The target is an HTH APSES-type domain-containing protein from the fungus Rhizopus, and the sequence shown may be just one domain of it. The site is a largely helical surface that mixes hydrophobic and charged side chains, bordered by loops and the N-terminal segment.

Target sequence: MDLNHSRPSLNVVDWEHENTACYQIEARDICVSRRQDNDMVNCTKLLNLAGLSRTRREAILNDEGHRVVARVGSMALKGVWLPLDRAKYLAETYGLTDLLYPLLVNDPSNFLSSQSN

Starting design, a 75-residue minibinder: GISEEQKEFARAVYRDLFDKFLKKWRKQGFSKEEIIKRFEKWKNEVVQFRLDDFGDEERAEFLKELVEDLIKEVQ

A model of the two together, with the target as the first chain:
């Protein structure tokens, strides 16, 4: 098994419908995105990364007061978006903070994989 | 406290980030001293990240020591 195959990588993708770019990290074959314009994070994907069932994810997300539901865009961008501080809380609760660290820092651009040269 | 499984996971994640930074900075021609200064700054940022939002002094100290051990490899 090539253990290097699973390394998280941070990229930027455009979300044309919302006129913003997103930081996006892929881990365990799941992409978690953070909007650059308002720092909201796709927490449907974050909780999917945590391995929670759909029912449990919906229960958690429905209890959030400052949520925005995105129904348009790629599969990685659809879902329930929460403010960065709420995303950090969920990441810590489910043990994902280290895995998602490059996405959750104040300035993720320092970790962009396109800077390899 | 921090479980051994959580510690091993953190070691793998921060090792991967360390290796990427080291490779990048060596390609850019930075000296050993310059690389160590950049890693010391990164260590402080990792620690502050855990303290600012979570107040988790135990995990912050673990991560500080983890990154300090990685920095020794530049020496």
């Amino acid at each position: 098994m090539d253990l290097n195959h699973s390394r998280p990588s941070l990229n930027v993708v455009d979300w044309e419908h919302e006129n913003t770019a997103c930081y996006q990290i892929e881990a365990r074959d799941i992409c978690v995105s953070r909007r650059q314009d308002n720092d909201m994070v796709n927490c449907t994907k974050l909780l999917n990364l945590a391995g929670l069932s759909r029912t449990r994810r919906e229960a958690i997300l429905n209890d959030e007061g400052h949520r925005v539901v995105a129904r348009v865009g790629s599969m990685a961008l659809k879902g329930v978006w929460l403010p960065l501080d709420r995303a950090k809380y969920l990441a810590e609760t489910y043990g994902l903070t280290d895995l998602l660290y490059p996405l959750l820092v104040n300035d993720p651009s320092n970790f962009l994989s396109s800077q390899s040269n | 406290g921090i479980s051994e499984e959580q510690k091993e996971f953190a070691r793998a994640v921060y090792r991967d980030l360390f290796d990427k930074f080291l490779k990048k900075w060596r390609k850019q021609g930075f000296s050993k001293e310059e690389i160590i200064k950049r890693f010391e700054k990164w260590k402080n940022e990792v620690v502050q990240f855990r303290l600012d939002d979570f107040g988790d002094e135990e995990r912050a100290e673990f991560l500080k020591e983890l990154v300090e051990d990685l920095i020794k490899e530049v020496q």

The binder initially meets the site with its first two helices. Helix 1 runs past the target's Arg7, Pro8, Asp98, Leu99, Tyr101, Pro102 and Phe111, while helix 2 faces Lys88, Glu92, Thr97, Asp98, Tyr101, Leu104 and Val105. All structures and changes in binding described here come from a model's prediction of each variant's interface, not from measurement. Mutations are always in the binder, and each variant is built on and compared with the running best, initially the starting design.

Variant 1 carries Phe54→Arg and is predicted to destabilize the complex severely. In helix 2, Phe54 lies against the target's Lys88 and Glu92, whose side chains offer nonpolar stems beneath their charged tips. Arginine could in principle pair with Glu92, but it gives up the ring and brings positive charge near Lys88. The model cannot place this variant reliably, so these explanations are inferences from the starting structure.

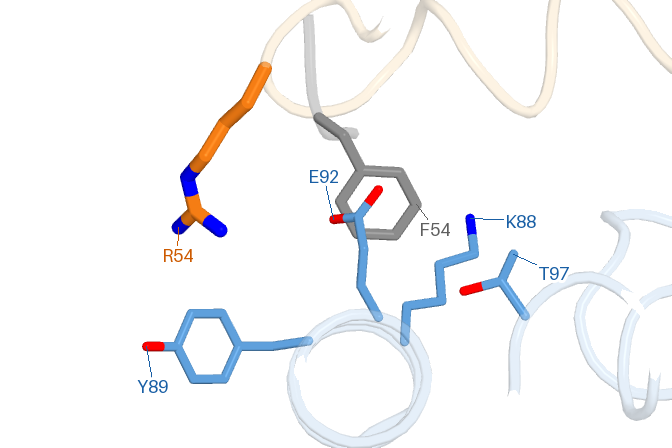
Phe54→Arg beside the target's Lys88, Tyr89, Glu92 and Thr97, with the old side chain in gray, the new one in orange and target residues in blue. Throughout, dashed lines are the polar contacts of just the one model drawn; only those that persist from model to model count as bonds in the text.

Variant 2 combines Lys20→Glu with Asp53→Glu, and predicted binding is reduced. Lys20, in helix 1, donates a hydrogen bond to the backbone of the target's Pro8, which a charged glutamate cannot do. Asp53, in helix 2, forms a salt bridge with the target's Lys88, and glutamate keeps that charge on a longer arm. The new binding geometry is uncertain, and the two effects cannot be separated.

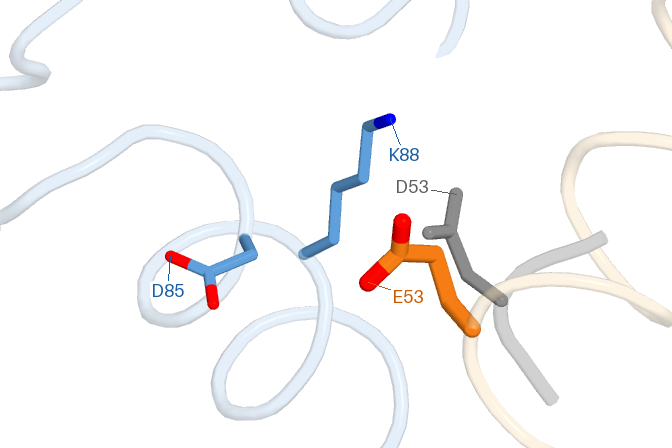
Asp53→Glu with the target's Asp85 and Lys88.

With Phe21→Trp, variant 3 is expected to hurt binding substantially. Phe21 rests on the target's Phe111 from helix 1. Tryptophan preserves the aromatic character, yet no dependable arrangement of the complex emerges. Its larger ring system may not fit the space beside Phe111.

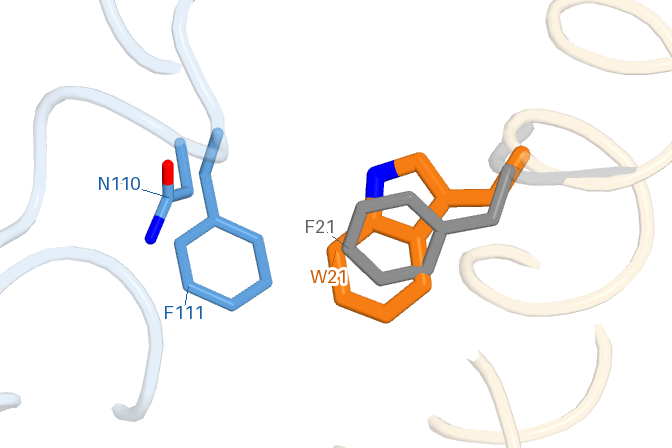
Phe21→Trp near the target's Asn110 and Phe111, with the variant superimposed on the earlier design's pose.

Variant 4 introduces Phe49→Met, and the modelled interface deteriorates sharply. Phe49, in helix 2, nestles among the target's Thr97, Tyr101, Leu104 and Val105, a mostly hydrophobic patch. Methionine is also nonpolar, but it is slimmer and more flexible, and the binder's position becomes uncertain. Hydrophobicity alone therefore seems insufficient here.

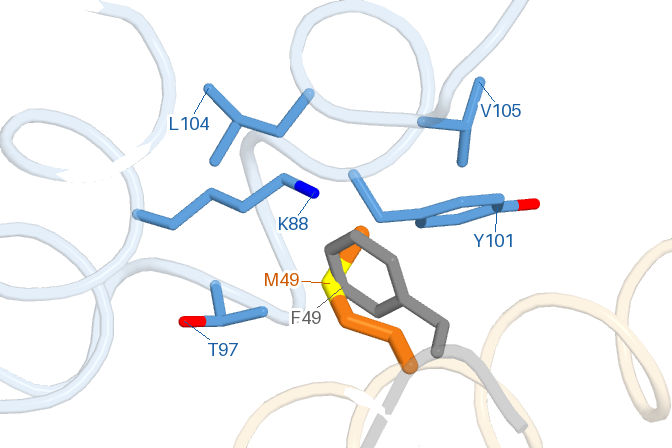
Phe49→Met among the target's Lys88, Thr97, Tyr101, Leu104 and Val105.

In variant 5, Phe49→Gln, predicted binding is greatly reduced. Glutamine has roughly the reach of methionine but ends in a polar amide, which would find few hydrogen-bonding partners against the target's Leu104 and Val105. The model settles on no convincing complex, consistent with a need for the ring's broad nonpolar face.

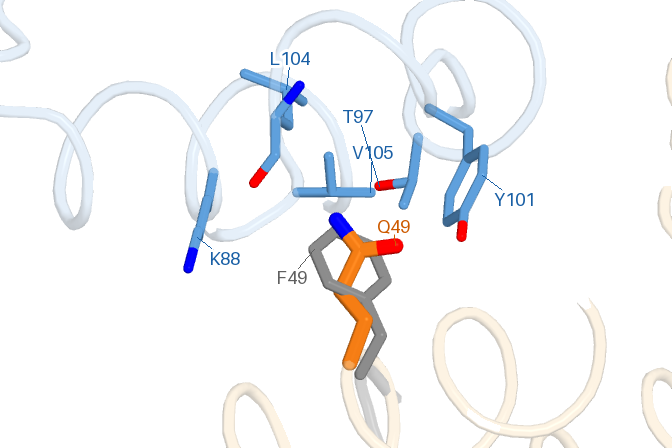
Phe49→Gln with the target's Lys88, Thr97, Tyr101, Leu104 and Val105.

Tyr14→His, in variant 6, is predicted to destabilize the complex. From helix 1, Tyr14 hydrogen-bonds to the target's Asp98 and lies against both Asp98 and Tyr101. Histidine can also donate a hydrogen bond, but it is shorter and may be unable to serve both residues at once. Its own contacts cannot be established with confidence.

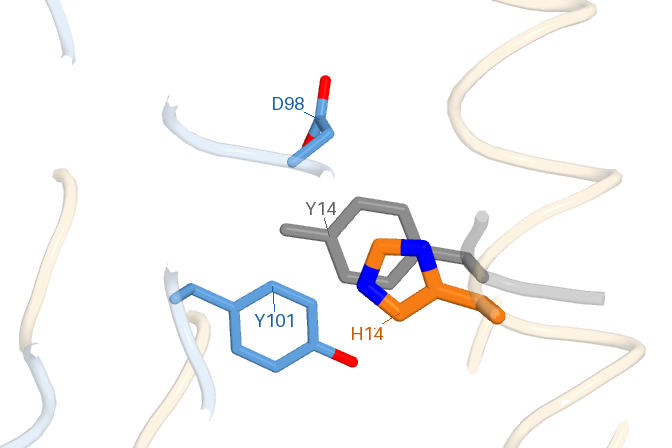
Tyr14→His beside the target's Asp98 and Tyr101.

Variant 7 has Phe54→Gln, which is expected to hurt binding, though less than arginine at this position. A neutral amide would avoid repelling the target's Lys88, but it cannot cover Lys88 and Glu92 as a flat ring does. The docking is again unreliable, and lost packing is the simplest explanation shared by the two substitutions.

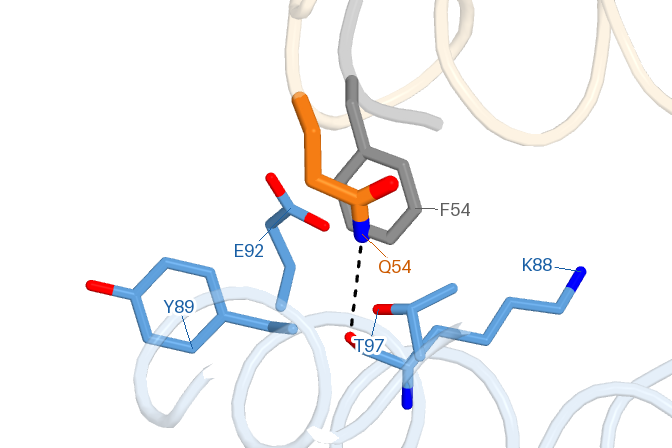
Phe54→Gln with the target's Lys88, Tyr89, Glu92 and Thr97.

The modelled interface deteriorates markedly in variant 8, Phe49→Ser. Serine is small and polar, and would leave vacant most of the space that the ring fills against the target's Thr97, Tyr101, Leu104 and Val105. That lost surface probably explains why no well-defined complex is obtained.

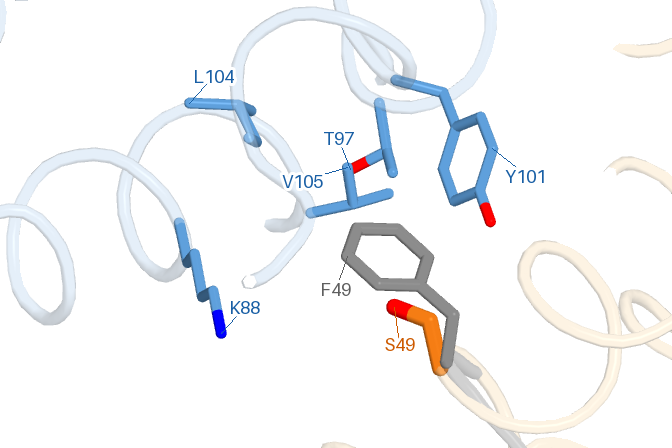
Phe49→Ser facing the target's Lys88, Thr97, Tyr101, Leu104 and Val105.

Variant 9, Ala10→Arg, is predicted to be strongly destabilizing to the complex. Ala10, in helix 1, only grazes the target's Asp98. A salt bridge to that aspartate looks plausible, but the model cannot dock the variant with any certainty. The long side chain may crowd the region where the binder's Val13 and Tyr14 already meet Asp98.

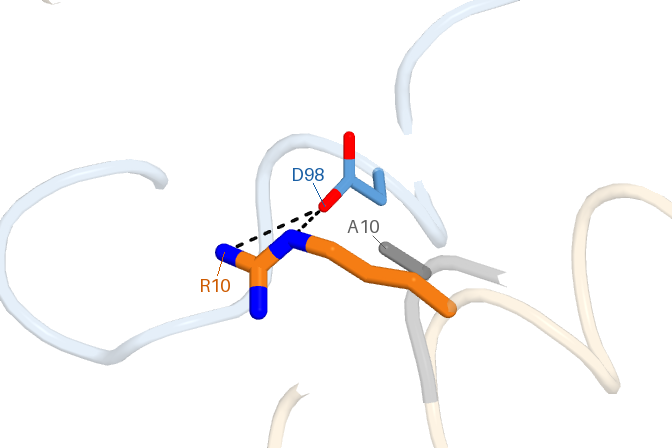
Ala10→Arg next to the target's Asp98.

Variant 10 pairs Phe49→Arg with Asp56→Glu, and predicted binding is much reduced. The first mutation directs a charge toward the hydrophobic patch around the target's Leu104 and Val105. The second, in the loop after helix 2, retains a negative charge that already lies near the target's Glu92. No trustworthy placement results. The other substitutions of Phe49 suggest that losing the ring is enough to explain this, leaving the effect of Glu56 unknown.

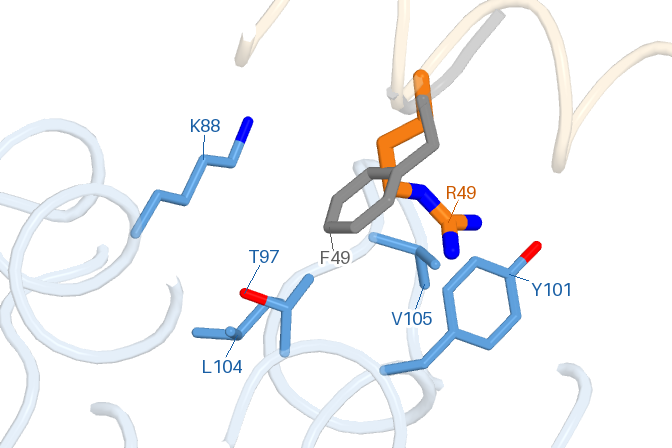
Phe49→Arg overlaid on the earlier design's pose, with the target's Lys88, Thr97, Tyr101, Leu104 and Val105.

Variant 11 combines Phe21→Leu with Arg50→Trp, and the modelled interface improves. Leu21 keeps the contact with the target's Phe111 using a smaller hydrophobic side chain. In helix 2, Trp50 gives up arginine's salt bridges to the target's Glu92 and Asp98, and instead lies against Glu92 while still touching Thr97. Elsewhere, the binder's Trp42 gains contact with Phe111 and its Phe9 with Asp98, although its Asp53 comes near the like-charged Asp85 of the target. Added nonpolar packing may outweigh the lost ion pairs, but neither mutation can be credited alone. Both are carried forward in the new running best.

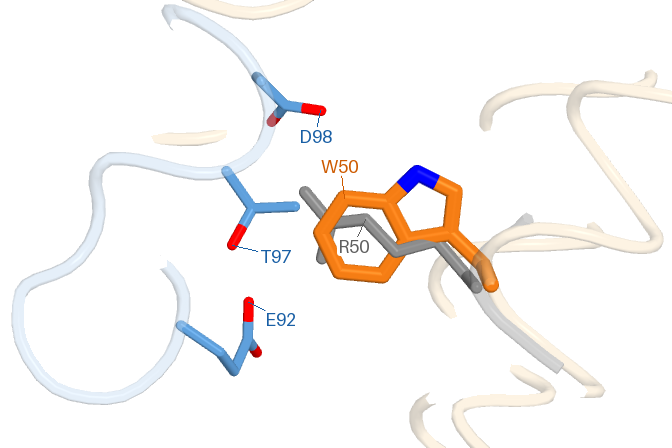
Arg50→Trp with the target's Glu92, Thr97 and Asp98.

Asp16→Phe and Phe54→Asn, together in variant 12, are expected to hurt binding considerably. In helix 1, Phe16 trades a salt bridge with the target's Arg7 for packing against Arg7 and Pro8. Asn54 touches only Glu92, whereas the ring also reached Lys88 and Thr97. The binder's Phe9 and Val13 now meet the target's Ser6, and its Asp53 is no longer near Asp85, but the hydrogen bond from Lys20 to the target's Pro8 disappears. The result fits the earlier replacements of Phe54, though either mutation could contribute.

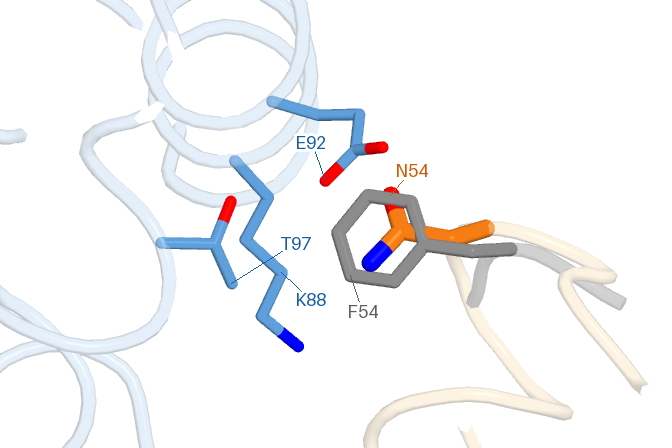
Phe54→Asn beside the target's Lys88, Glu92 and Thr97.

Variant 13 carries Glu45→Leu and is predicted to stabilize the complex. This helix 2 position makes only glancing contact with the target's Tyr101, both before and after, so the contacts do not explain the gain. Leucine might steady the helix, or removing a negative charge might suit a target surface that includes acidic residues. Leu45 joins the running best.

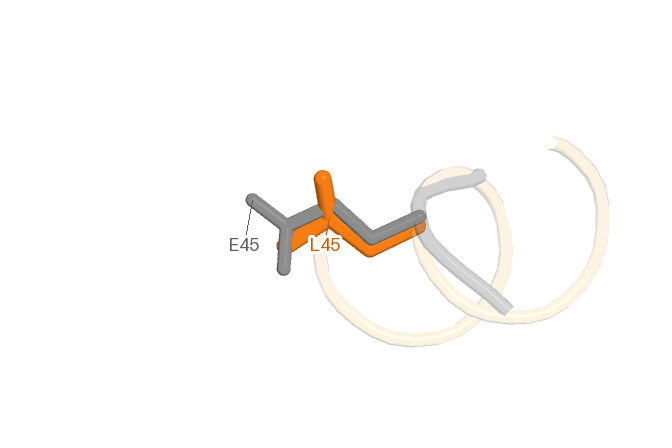
Glu45→Leu, with no target residue close enough to be drawn.

With Phe9→Gln in variant 14, predicted binding is reduced. Near the start of helix 1, Phe9 lies against the target's Asp98 and Leu99. Glutamine merely brushes those residues, along with Arg28 and Gly95. Scattered light contacts appear to be a poor substitute for a hydrophobic ring resting on a leucine.

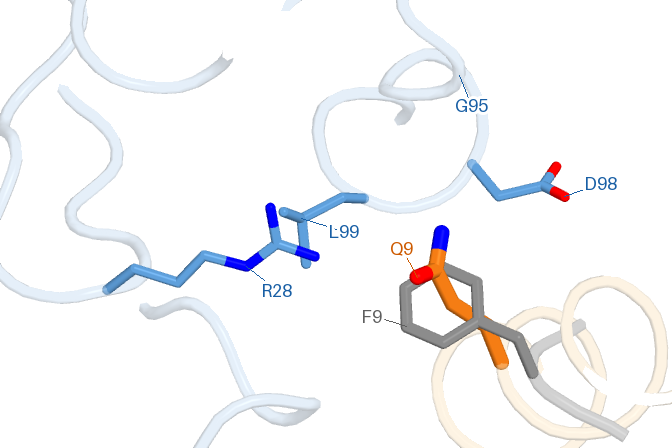
Phe9→Gln with the target's Arg28, Gly95, Asp98 and Leu99.

Variant 15 contains Leu21→Glu and Leu63→Ile, and the modelled interface deteriorates severely. Glu21 would put a carboxylate where leucine meets the target's Phe111. Leu63, in helix 3, hardly reaches the target's Asp98, although a β-branched isoleucine could disturb the binder's own packing. The charge against Phe111 is the likelier cause, but the mutations are not separated and the variant's placement is uncertain.

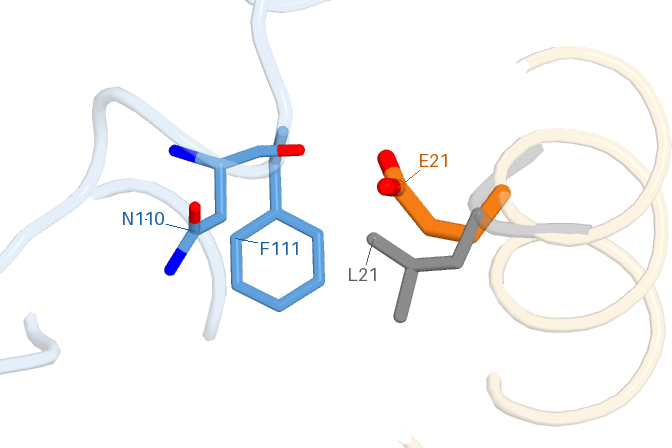
Leu21→Glu near the target's Asn110 and Phe111, with the variant aligned to the earlier design's pose.

Glu8→Tyr and Asp16→Leu, both in helix 1, make up variant 16, which is expected to hurt binding. Glu8 touches the target's Met1, whereas tyrosine finds no consistent partner. Leu16 reaches the target's Leu3 but loses both the packing and the salt bridge with Arg7, and the binder's Tyr14 also loses contact with the target's Tyr101. Both variants that replace Asp16 forfeit this salt bridge, which suggests that it is useful, although each carries a second mutation.

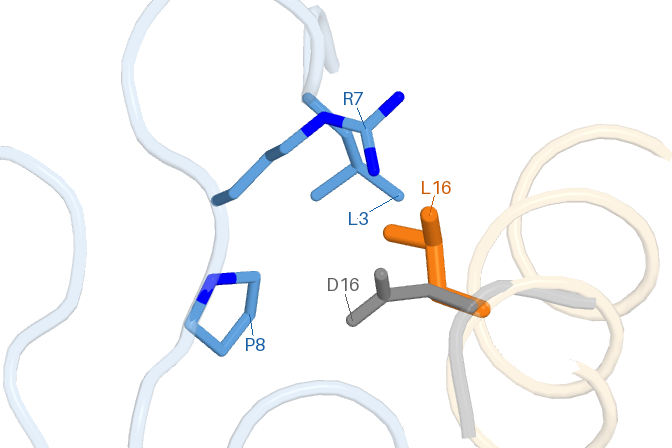
Asp16→Leu with the target's Leu3, Arg7 and Pro8.

Variant 17 introduces Asp53→Asn, and predicted binding is improved. Asparagine stays against the target's Lys88 and replaces the salt bridge with a hydrogen bond. The gain comes despite lost contacts between the binder's Phe9 and the target's Asp98, and between its Leu17 and the target's Tyr101. A neutral amide may suit this spot because it engages Lys88 without repelling the target's Asp85, which Asp53 approaches in variant 11. The mutation is retained in the running best.

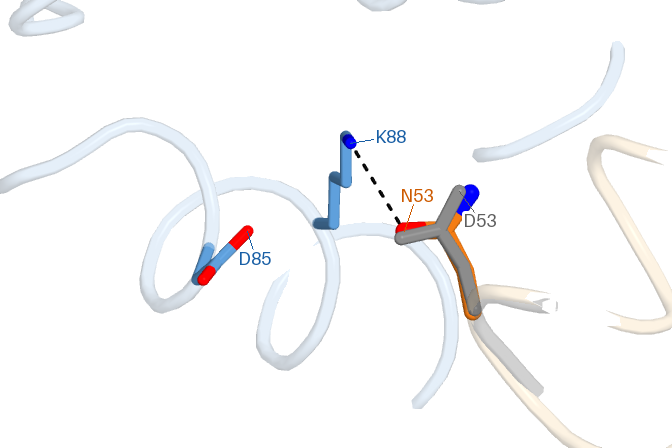
Asp53→Asn beside the target's Asp85 and Lys88.

Variant 17 is the best design overall, differing from the start by Phe21→Leu, Glu45→Leu, Arg50→Trp and Asp53→Asn. Its predicted binding is greatly improved over the starting design, and its interface is modelled with confidence. That interface also includes the binder's Ala12 against the target's Leu3, a hydrogen bond from its Lys24 to the backbone of Asn110, and a salt bridge from its Arg59 to Glu92.

Final design: GISEEQKEFARAVYRDLFDKLLKKWRKQGFSKEEIIKRFEKWKNLVVQFWLDNFGDEERAEFLKELVEDLIKEVQ

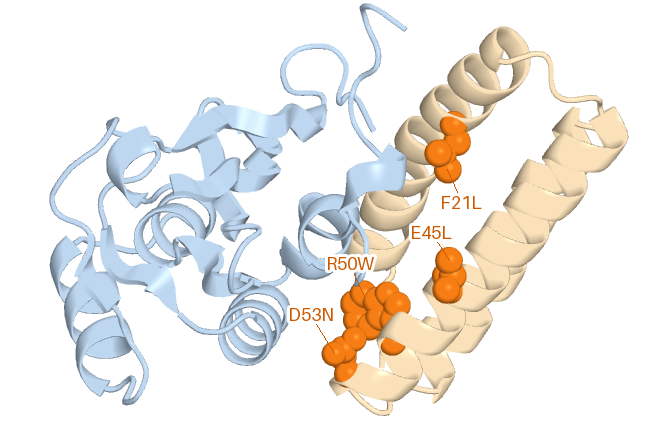
The whole final complex, with the target in pale blue, the binder in pale orange and the side chains that differ from the start as orange spheres.

For this target, the predictions favor a binder anchored by aromatic side chains. The clearest preferences are for phenylalanine at position 49, against the target's Thr97, Tyr101, Leu104 and Val105, and at position 54, across Lys88, Glu92 and Thr97. On helix 1, they favor Phe9 against the target's Leu99 and Tyr14 against Asp98 and Tyr101. A moderately sized hydrophobic residue suits position 21, beside the target's Phe111, and leucine there is favored jointly with tryptophan at position 50.

Around this core, the predictions favor a neutral hydrogen-bonding amide at position 53, leucine over glutamate at position 45 and alanine over arginine at position 10. Evidence from paired mutations also supports, less firmly, keeping Asp16 for the target's Arg7 and Lys20 for the backbone of Pro8. The changes to avoid are flexible or polar replacements for the anchoring rings, extra bulk at positions 10 and 21, and charges directed at hydrophobic surfaces. A possible salt bridge is not enough to justify a charged residue here, since the best modelled design gives up those at positions 50 and 53.